Side-chain replacements in a minibinder against a CMD domain protein

The target is a CMD domain protein from Rhodobacterales, possibly one domain of the full protein: MSFSNDAINAALGIADGSALDRLRALRPEFVAGAEACRAAVLTPDEDLGLSPELRAALGRRVANGGGNARLVEGYPLPTDPELALLAAGDMPDDPALAALARHSDMIANSAAKAGPQDLATLQDAGFTVPQIIALSELLAYTCYQIRVAHGLNLLKEPRP

The starting design is a 72-residue minibinder: MSSSYNYYIIGAVSYRMDNDPESLSLLEELVEEGEEETEKRGRKVFAREVDDDDDDDDIYLVFVVVVPVDDD

A model of the two together, with the target as the first chain:
């Protein structure tokens, strides 16, 4: 089965049928499942007030902060000025977006420190329980994506 | 209802939770809401106690993204 629409393959330039694509296809459930997870966190049937553009902006922010330029290109640039700041790693002026920026940075860079005050901060910024779940799932996926892409990139370009 | 007896966790985010009534109430809400969404692939929410330190009764709220393994 082809994985040509796979986000990780696209970000790394892994062609259909290539050696690395065939290696990934040894575990097709992981490849397909990761794409299903991506769809569920970025473009769910019900966005719960966290728009697909916002979700993509957060994913882009996390990829950008991790220094993974190829993954960044897999997340569309927002047209909204505040979301564009968010996606670029800057701090938006809107307090709710700023809370998301700080939370996503904390999870991406200091996950072991996440605690009850961080959840309370999101609630104080106006985020609901379903939104906190959706945000946490998105961040779980984007951090996974970065780790898988890093590992595959090492395999893609081995030394002679 | 769909069951997720077999799955691989591919990513996780966890939060340490305090043992006070407000934190436990929030934990309960988050777990209950997450269970309503278990039919959707790629997510699962649960709580578990981790006792790594003699002084602690830490509870962690864990959000996972999963790959289901359901092939007969």
């Amino acid at each position: 089965m082809s994985f040509s629409n796979d986000a990780i393959n696209a970000a790394l330039g892994i062609a259909d049928g290539s050696a690395l694509d065939r290696l990934r296809a040894l575990r097709p459930e992981f490849v397909a499942g990761a794409e299903a997870c991506r769809a569920a966190v970025l473009t769910p049937d019900e966005d719960l007030g966290l728009s697909p553009e916002l979700r993509a902006a957060l994913g882009r922010r996390v990829a950008n902060g991790g220094g993974n330029a190829r993954l960044v290109e897999g997340y569309p640039l927002p047209t909204d000025p505040e979301l564009a700041l968010l996606a670029a790693g800057d701090m938006p002026d809107d307090p709710a977006l700023a809370a998301l920026a700080r939370h996503s940075d904390m999870i991406a860079n200091s996950a072991a420190k996440a605690g009850p005050q961080d959840l309370a901060t999101l609630q104080d910024a106006g985020f609901t329980v379903p939104q906190i779940i959706a945000l946490s799932e998105l961040l779980a996926y984007t951090c996974y994506q970065i780790r898988v892409a890093h590992g595959l990139n090492l395999l893609k370009e081995p030394r002679p | 209802m769909s069951s997720s007896y077999n799955y691989y966790i591919i990513g996780a985010v966890s939060y340490r939770m305090d043992n006070d009534p407000e934190s436990l109430s929030l934990l309960e809400e988050l777990v209950e809401e997450g269970e309503e969404e278990t039919e959707k692939r790629g997510r699962k929410v649960f709580a578990r106690e981790v006792d790594d330190d003699d002084d602690d009764d830490d509870i962690y709220l864990v959000f996972v993204v999963v790959v289901p393994v359901d092939d007969d």

The site is largely helical and apolar. The binder's first strand runs from target Phe30 and Tyr144, past Ala140 and Ile107, to Pro116 and Leu119. Along the way, binder Tyr15 hydrogen-bonds to target His103 and Ser136, and binder Arg16 pairs backbone to backbone with target Ala114. The binder's helix covers target Leu119, Gln123 and the stretch from Val129 to Ile133, while its third strand crosses target Cys37, Ser136 and Glu137.

All structures and binding outcomes here are computational estimates, and none has been measured. Each mutant is built from and compared with the parent, the best design at that point. Replacements always refer to binder positions.

(1) V13L/L26I alters Val13, a first-strand residue lying against target Ile107, Leu139 and Ala140, and Leu26, a helix residue touching target Leu119 and Gln123. This mutant is predicted to bind more loosely, and the parent stands. Its placement on the target is too uncertain to read contacts from. Both replacements remain hydrophobic, so shape may be the difficulty: leucine reaches further than valine, and isoleucine branches closer to the backbone than leucine.

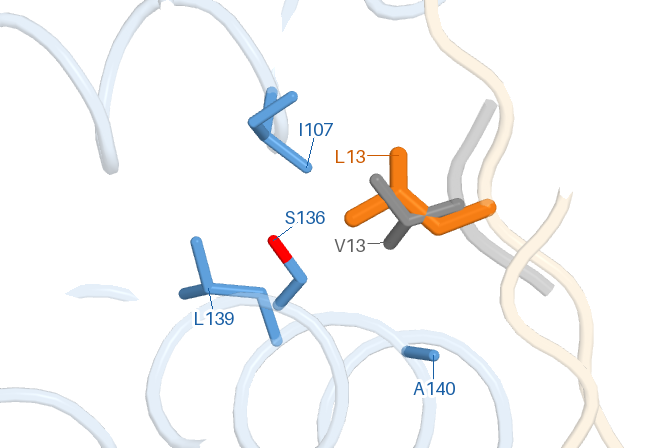
V13L beside target Ile107, Ser136, Leu139 and Ala140, with the old side chain gray, the new one orange and target residues blue. Throughout, dashed lines are the polar contacts of just the one model drawn; the description keeps to bonds found in a majority of the models.

(2) D18P/L26Y replaces Asp18, which meets target Pro116 from the first strand, and again Leu26, beside target Leu119 and Gln123. The pair greatly weakens predicted binding and is discarded. No reliable complex emerges. Proline removes a backbone NH and restricts the chain, which could distort the strand near its pairing with target Ala114, although the bulkier tyrosine may also contribute.

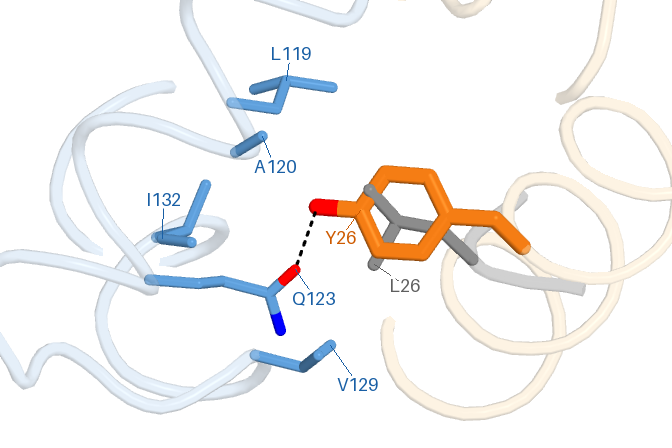
L26Y among target Leu119, Ala120, Gln123, Val129 and Ile132.

(3) Y15E/M17L changes two first-strand residues. Besides its hydrogen bonds, Tyr15 rests against target His103, Ile107, Ala114 and Leu119, and Met17 also touches that leucine. In the model, the mutant looks like a far worse binder than the parent and is dropped. It has no well-defined binding position. The likelier cause is the glutamate, which trades a ring suited to this partly apolar pocket for a shorter, charged group, but M17L is not tested alone.

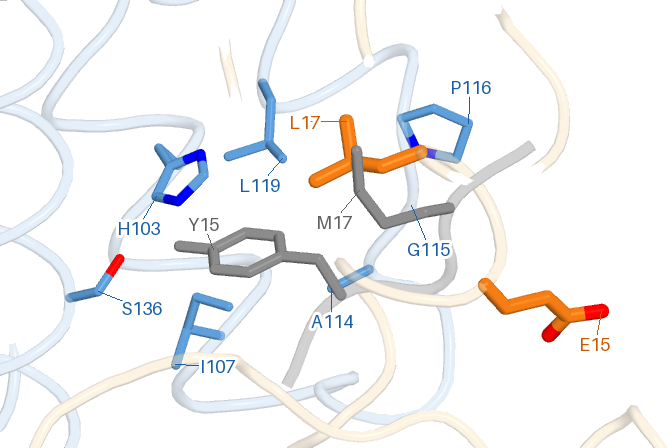
Y15E/M17L laid onto the parent's pose, with target His103, Ile107, Ala114, Pro116, Leu119 and Ser136.

(4) L30F/V45F replaces Leu30, which faces target Val129, Ile132 and Ile133 from the helix, and Val45, a second-strand residue that only grazes target Ile133. Judged against the parent, the mutant's predicted hold on the target is firmer, and it becomes the new parent. Binder Phe30 now spans target Leu119, Val129 and Ile132, while Phe45 reaches target Ala36 and Cys37. Binder Ile10 gains a backbone hydrogen bond to target Arg147, and Leu26 shifts from target Gln123 to Pro116, which Asp18 releases. The rings probably cover apolar surface that the smaller residues left open, though their shares cannot be separated.

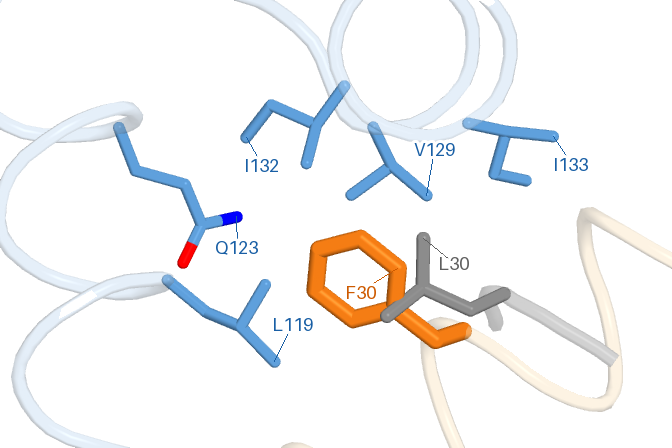
L30F with target Leu119, Gln123, Val129, Ile132 and Ile133.

(5) M17F/L26Y puts aromatic rings in place of Met17 and Leu26, both of which now touch target Pro116 and Leu119. The mutant is computed to bind less tightly than the parent and is not kept. Both rings retain those neighbours, and Tyr26 adds hydrogen bonds to target Gln123 and the backbone of Ala120. Binder Tyr15 picks up target Gly115, while binder Glu29 leaves target Val129. These mostly favorable-looking contacts do not explain the result.

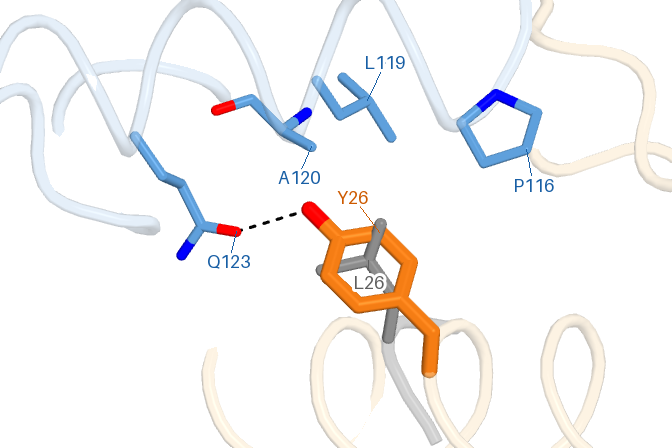
L26Y with target Pro116, Leu119, Ala120 and Gln123.

(6) E33Q/L61A neutralizes Glu33, which lies along target Val129, Pro130 and Ile133, and shortens Leu61, a third-strand residue marginally in contact with target Leu119. Relative to the parent, modelled binding moves neither up nor down, so the parent is retained. Gln33 keeps only target Val129, and Ala61 has no lasting contact. Elsewhere, target Pro116 exchanges binder Met17 and Leu26 for Asp18, Leu26 regains target Gln123, and binder Arg43 meets target Ala40. Neither the charge at 33 nor the bulk at 61 appears essential.

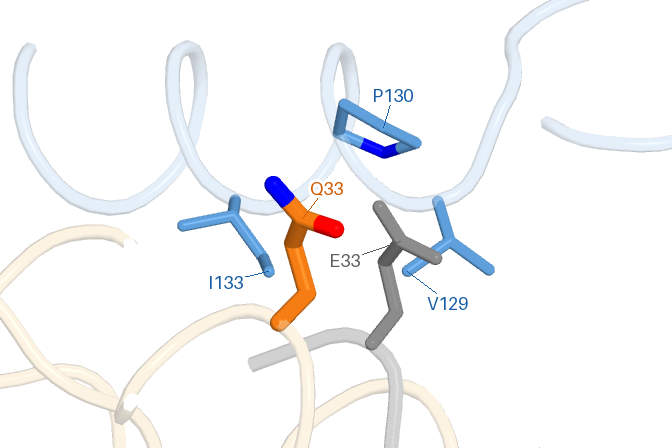
E33Q beside target Val129, Pro130 and Ile133.

(7) I10F/F30I enlarges Ile10, which touches target Tyr144 and bonds through its backbone to Arg147, and shrinks binder Phe30, which bridges target Leu119, Val129 and Ile132. The mutant is expected to bind more loosely and is set aside. Phe10 spreads over target Phe30, Gly33, Ala34, Cys37 and Tyr144 but loses the hydrogen bond, while Ile30 reaches only target Val129 and Ile133. Binder Phe45 and Val65 also part from target Cys37 and Ala140, respectively. The ring at 10 may crowd its neighbours, or isoleucine may underfill the hollow at 30.

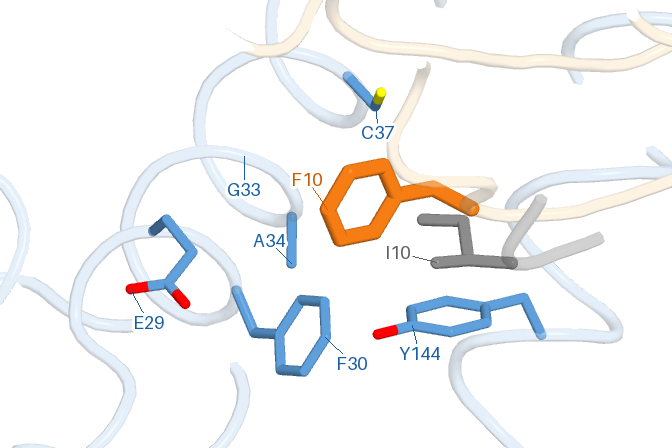
I10F among target Glu29, Phe30, Gly33, Ala34, Cys37 and Tyr144.

(8) M17R/F30R introduces arginine at Met17, next to target Pro116 and Leu119, and at binder Phe30, over target Leu119, Val129 and Ile132. The replacements sharply weaken predicted binding, and the parent is unchanged. The model cannot place this mutant with confidence. Both positions face apolar surface, where a guanidinium group would presumably lose its water without finding an acidic partner.

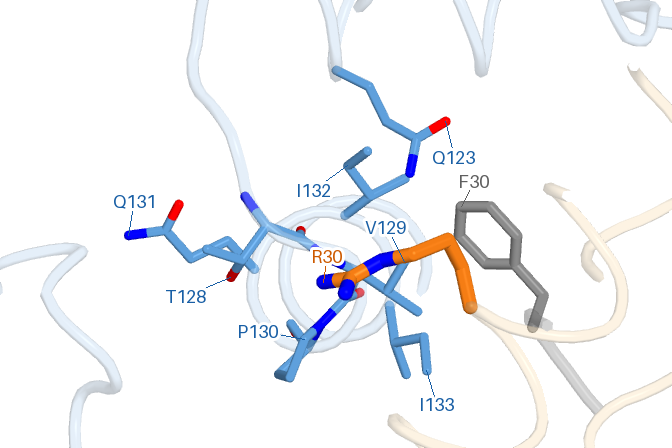
F30R laid onto the parent's pose, with target Gln123, Val129, Pro130, Ile132 and Ile133.

(9) E37L/D70P replaces two acidic residues: Glu37, which brushes target Pro130 from the helix, and Asp70, in the terminal loop with no persistent target contact. The mutant looks like a better binder in the prediction and takes over as parent. Leu37 settles against target Leu48, Pro130 and Ile133, and Pro70 rests on target Glu29. Leucine plausibly suits that hydrophobic cluster better than a carboxylate does, while proline may stiffen the tail and removes a negative charge near the target's glutamate. Either or both could account for the gain.

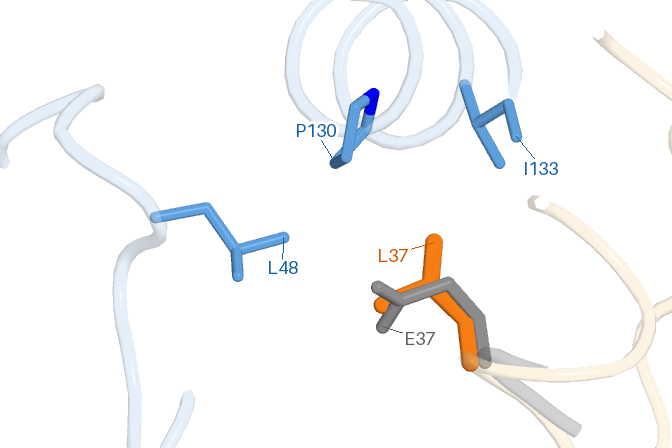
E37L with target Leu48, Pro130 and Ile133.

(10) R43K/L61S changes Arg43, a loop residue now lying against target Ala40, and Leu61, at the fringe of target Leu119. Compared with the parent, the mutant's modelled hold is looser, and it is not carried forward. Neither new residue keeps a steady target contact, and binder Leu26 loses target Pro116. Since alanine at 61 was tolerated in mutant 6, lost bulk there is an unlikely explanation. The polarity of serine or the loss of arginine's broad, flat end group may matter more.

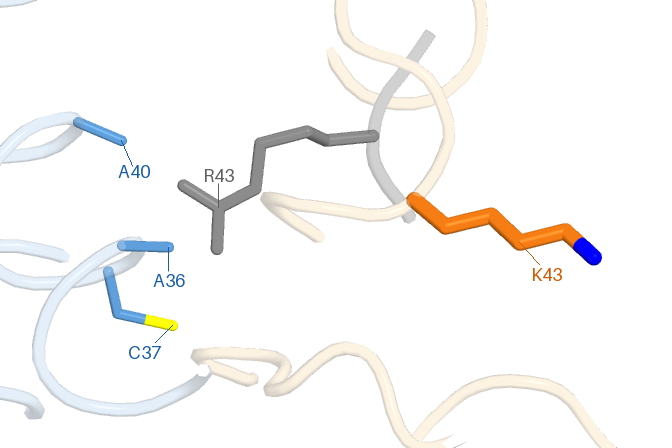
R43K near target Ala36, Cys37 and Ala40.

(11) D18L/R41K replaces Asp18, now only just touching target Pro116, and Arg41, a helix residue that forms a salt bridge with target Glu137. The mutant is predicted to bind far less tightly than the parent, which stays. No dependable binding arrangement is found. Lysine keeps the charge but may lack the reach and hydrogen-bonding geometry that the bridge requires. Alternatively, Asp18 may support the local backbone, since both mutants that remove it fare very badly, though each carries a second replacement.

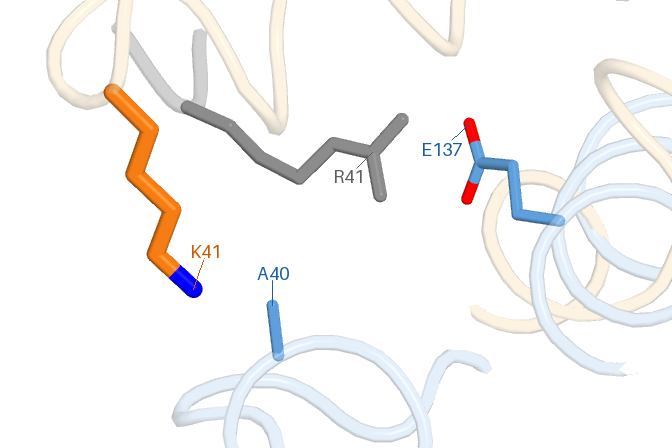
R41K laid onto the parent's pose, with target Ala40 and Glu137.

(12) M17F/L26Y repeats the replacements of mutant 5 in a parent that now carries Leu37 and Pro70. Met17 and Leu26 still touch target Pro116 and Leu119. According to the model, binding moves upward, and the mutant becomes the parent. Both rings keep those contacts, and Tyr26 lies against target Gln123, hydrogen-bonding to it and to the backbone of Ala120. Binder Lys44 gains target Ala36, while binder Glu29 and Phe30 lose target Val129 and Ile133, respectively. The local contacts resemble those of mutant 5 and do not explain the reversal, which may reflect the changed background or variability in the prediction.

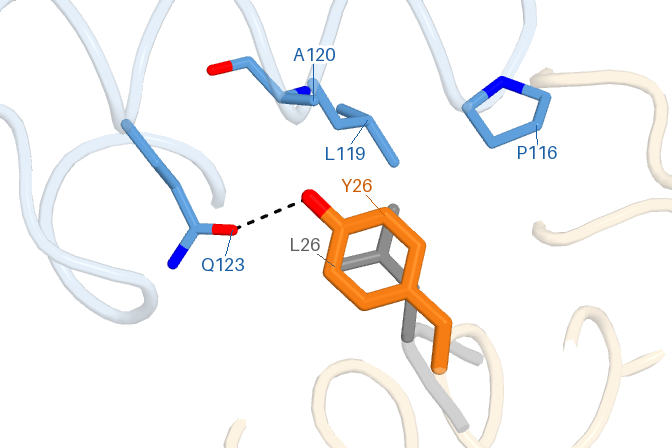
L26Y with target Pro116, Leu119, Ala120 and Gln123.

(13) E49I/F63V alters Glu49, a second-strand residue without stable target contact, and Phe63, which lies on target Ile133 and Ser136 from the third strand. This mutant is computed to bind more tightly and is adopted as parent. Ile49 remains off the interface, and Val63 touches target Ser136 and Glu137. Binder Lys40 forms a salt bridge with target Glu46 and binder Glu29 recovers target Val129, although Arg41 approaches the like-charged target Arg55. Tyr26 gives up target Pro116 and its bond to Ala120, and Tyr15 leaves target Gly115. Both new residues favor strands, so they may stabilize the sheet, and the smaller valine may let the binder reseat.

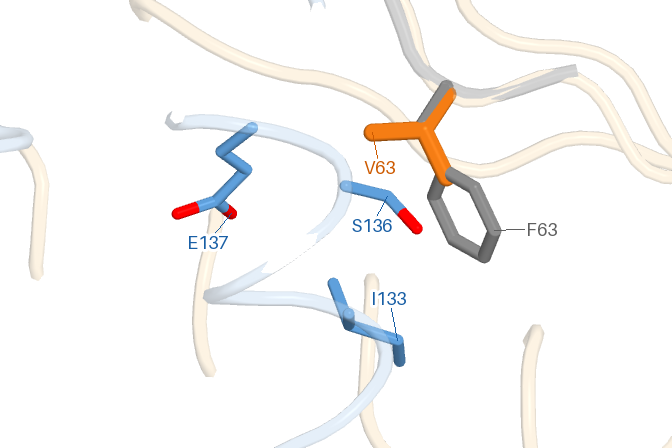
F63V with target Ile133, Ser136 and Glu137.

(14) F46L/A47V changes adjacent second-strand residues, Phe46 and Ala47, neither of which regularly touches the target. The pair leaves predicted binding essentially unchanged and is not adopted. Leu46 stays clear of the target, while Val47 reaches target Ile133. That residue is already covered by binder Leu37, which may be why further contact adds little.

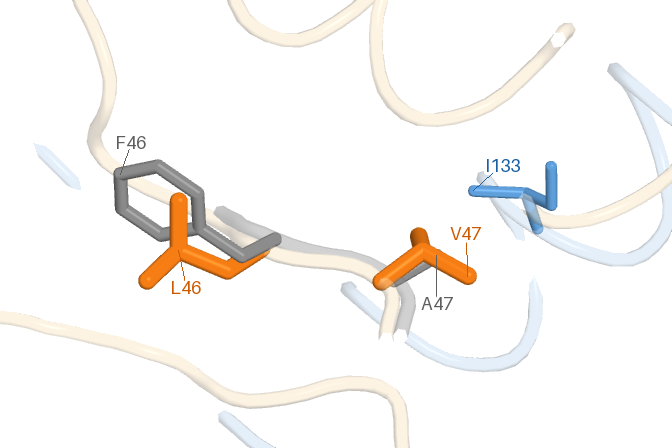
F46L/A47V with target Ile133.

(15) F17M/P70D restores two starting residues, removing Phe17 from target Pro116 and Leu119 and Pro70 from target Glu29. By prediction this is a worse binder than the parent, which is kept. Met17 touches only target Pro116, Asp70 makes no lasting contact, and binder Ile10 loses target Phe30. The result suggests that at least one of Phe17 and Pro70 is useful in this background, without showing which.

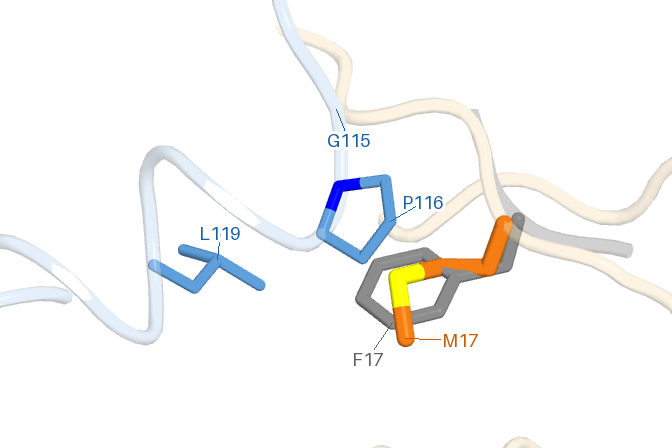
F17M beside target Gly115, Pro116 and Leu119.

(16) G11E/V65P replaces Gly11, which skims target Ala140 and Arg147 from the first strand, and Val65, which sits on target Cys37, Ala140 and Tyr141 from the third. Judged against the parent, the predicted hold is far looser, and the mutant is rejected. Glu11 meets target Ala140 and Tyr144 and forms a salt bridge with Arg147, while Pro65 touches target Cys37, Glu137 and Ala140. However, binder Ile10 loses both target Phe30 and its backbone bond to Arg147. A side chain at 11 may push the strand away at a cost the salt bridge cannot repay, and proline could also disturb the sheet.

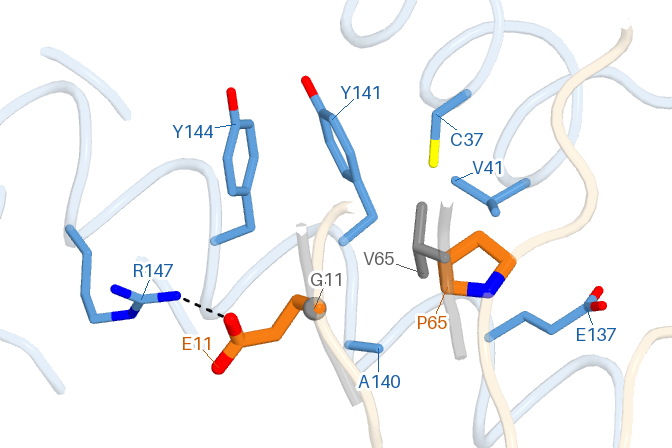
G11E/V65P with target Cys37, Glu137, Ala140, Tyr141, Tyr144 and Arg147.

(17) I10L/V65P combines the same replacement of Val65, over target Cys37, Ala140 and Tyr141, with one at Ile10, which touches target Phe30 and Tyr144 and bonds to Arg147. The mutant is predicted to bind about as tightly as the parent, which remains in place. Leu10 preserves all these interactions of Ile10. Pro65 keeps only target Ala140, and binder Leu37 and Phe45 lose target Pro130 and Ala40, respectively. Because proline is tolerated here, G11E is the likelier cause of the drop in mutant 16.

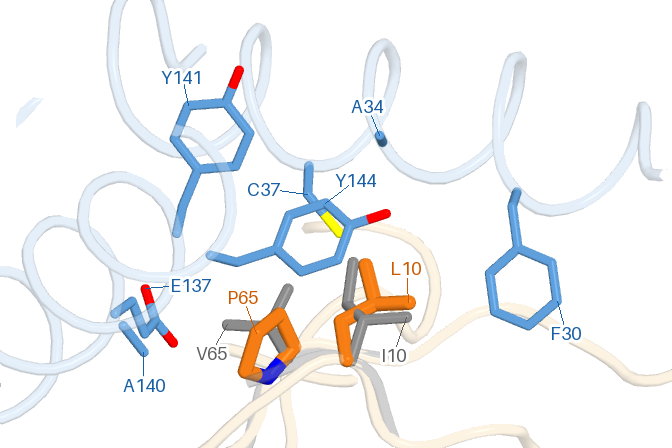
I10L/V65P with target Phe30, Cys37, Ala140, Tyr141 and Tyr144.

The best design overall is mutant 13, which carries M17F/L26Y/L30F/E37L/V45F/E49I/F63V/D70P. Its interface is modelled with confidence, and it is predicted to bind far better than the starting design.

Its sequence is: MSSSYNYYIIGAVSYRFDNDPESLSYLEEFVEEGEELTEKRGRKFFARIVDDDDDDDDIYLVVVVVVPVPDD

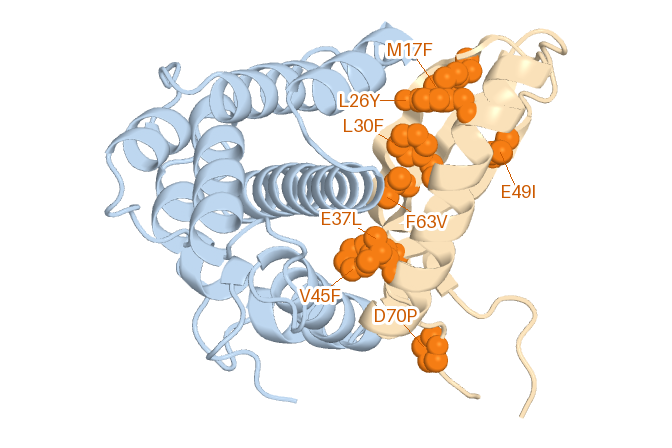
The final complex, with the target pale blue, the binder pale orange and side chains that differ from the start shown as orange spheres.

Because every mutant carries two replacements, preferences at single positions remain inferences. The predictions favor a closely fitted first strand: an aliphatic residue at 10 that preserves the backbone bond to target Arg147, glycine at 11, valine at 13, and Tyr15 bonded to target His103 and Ser136, with Arg16 paired to target Ala114 and Asp18 retained. Around it they favor hydrophobic cover, with binder Phe30 over target Leu119, Val129 and Ile132, Leu37 against target Leu48, Pro130 and Ile133, and Phe45 over target Cys37. Binder Phe17 and Tyr26 suit the surface from target Pro116 to Gln123, but only in the later background. The favored design also has compact valines at 63 and 65, proline at 70 beside target Glu29, and Arg41 and Lys40 paired with target Glu137 and Glu46.

The predictions disfavor charge at binder positions 11, 15, 17 and 30, and they counsel caution with a bulky ring at 10 or lysine in place of Arg41 or Arg43. An added salt bridge or extra contact is not enough in itself, particularly when the first strand loses its backbone hydrogen bond to the target.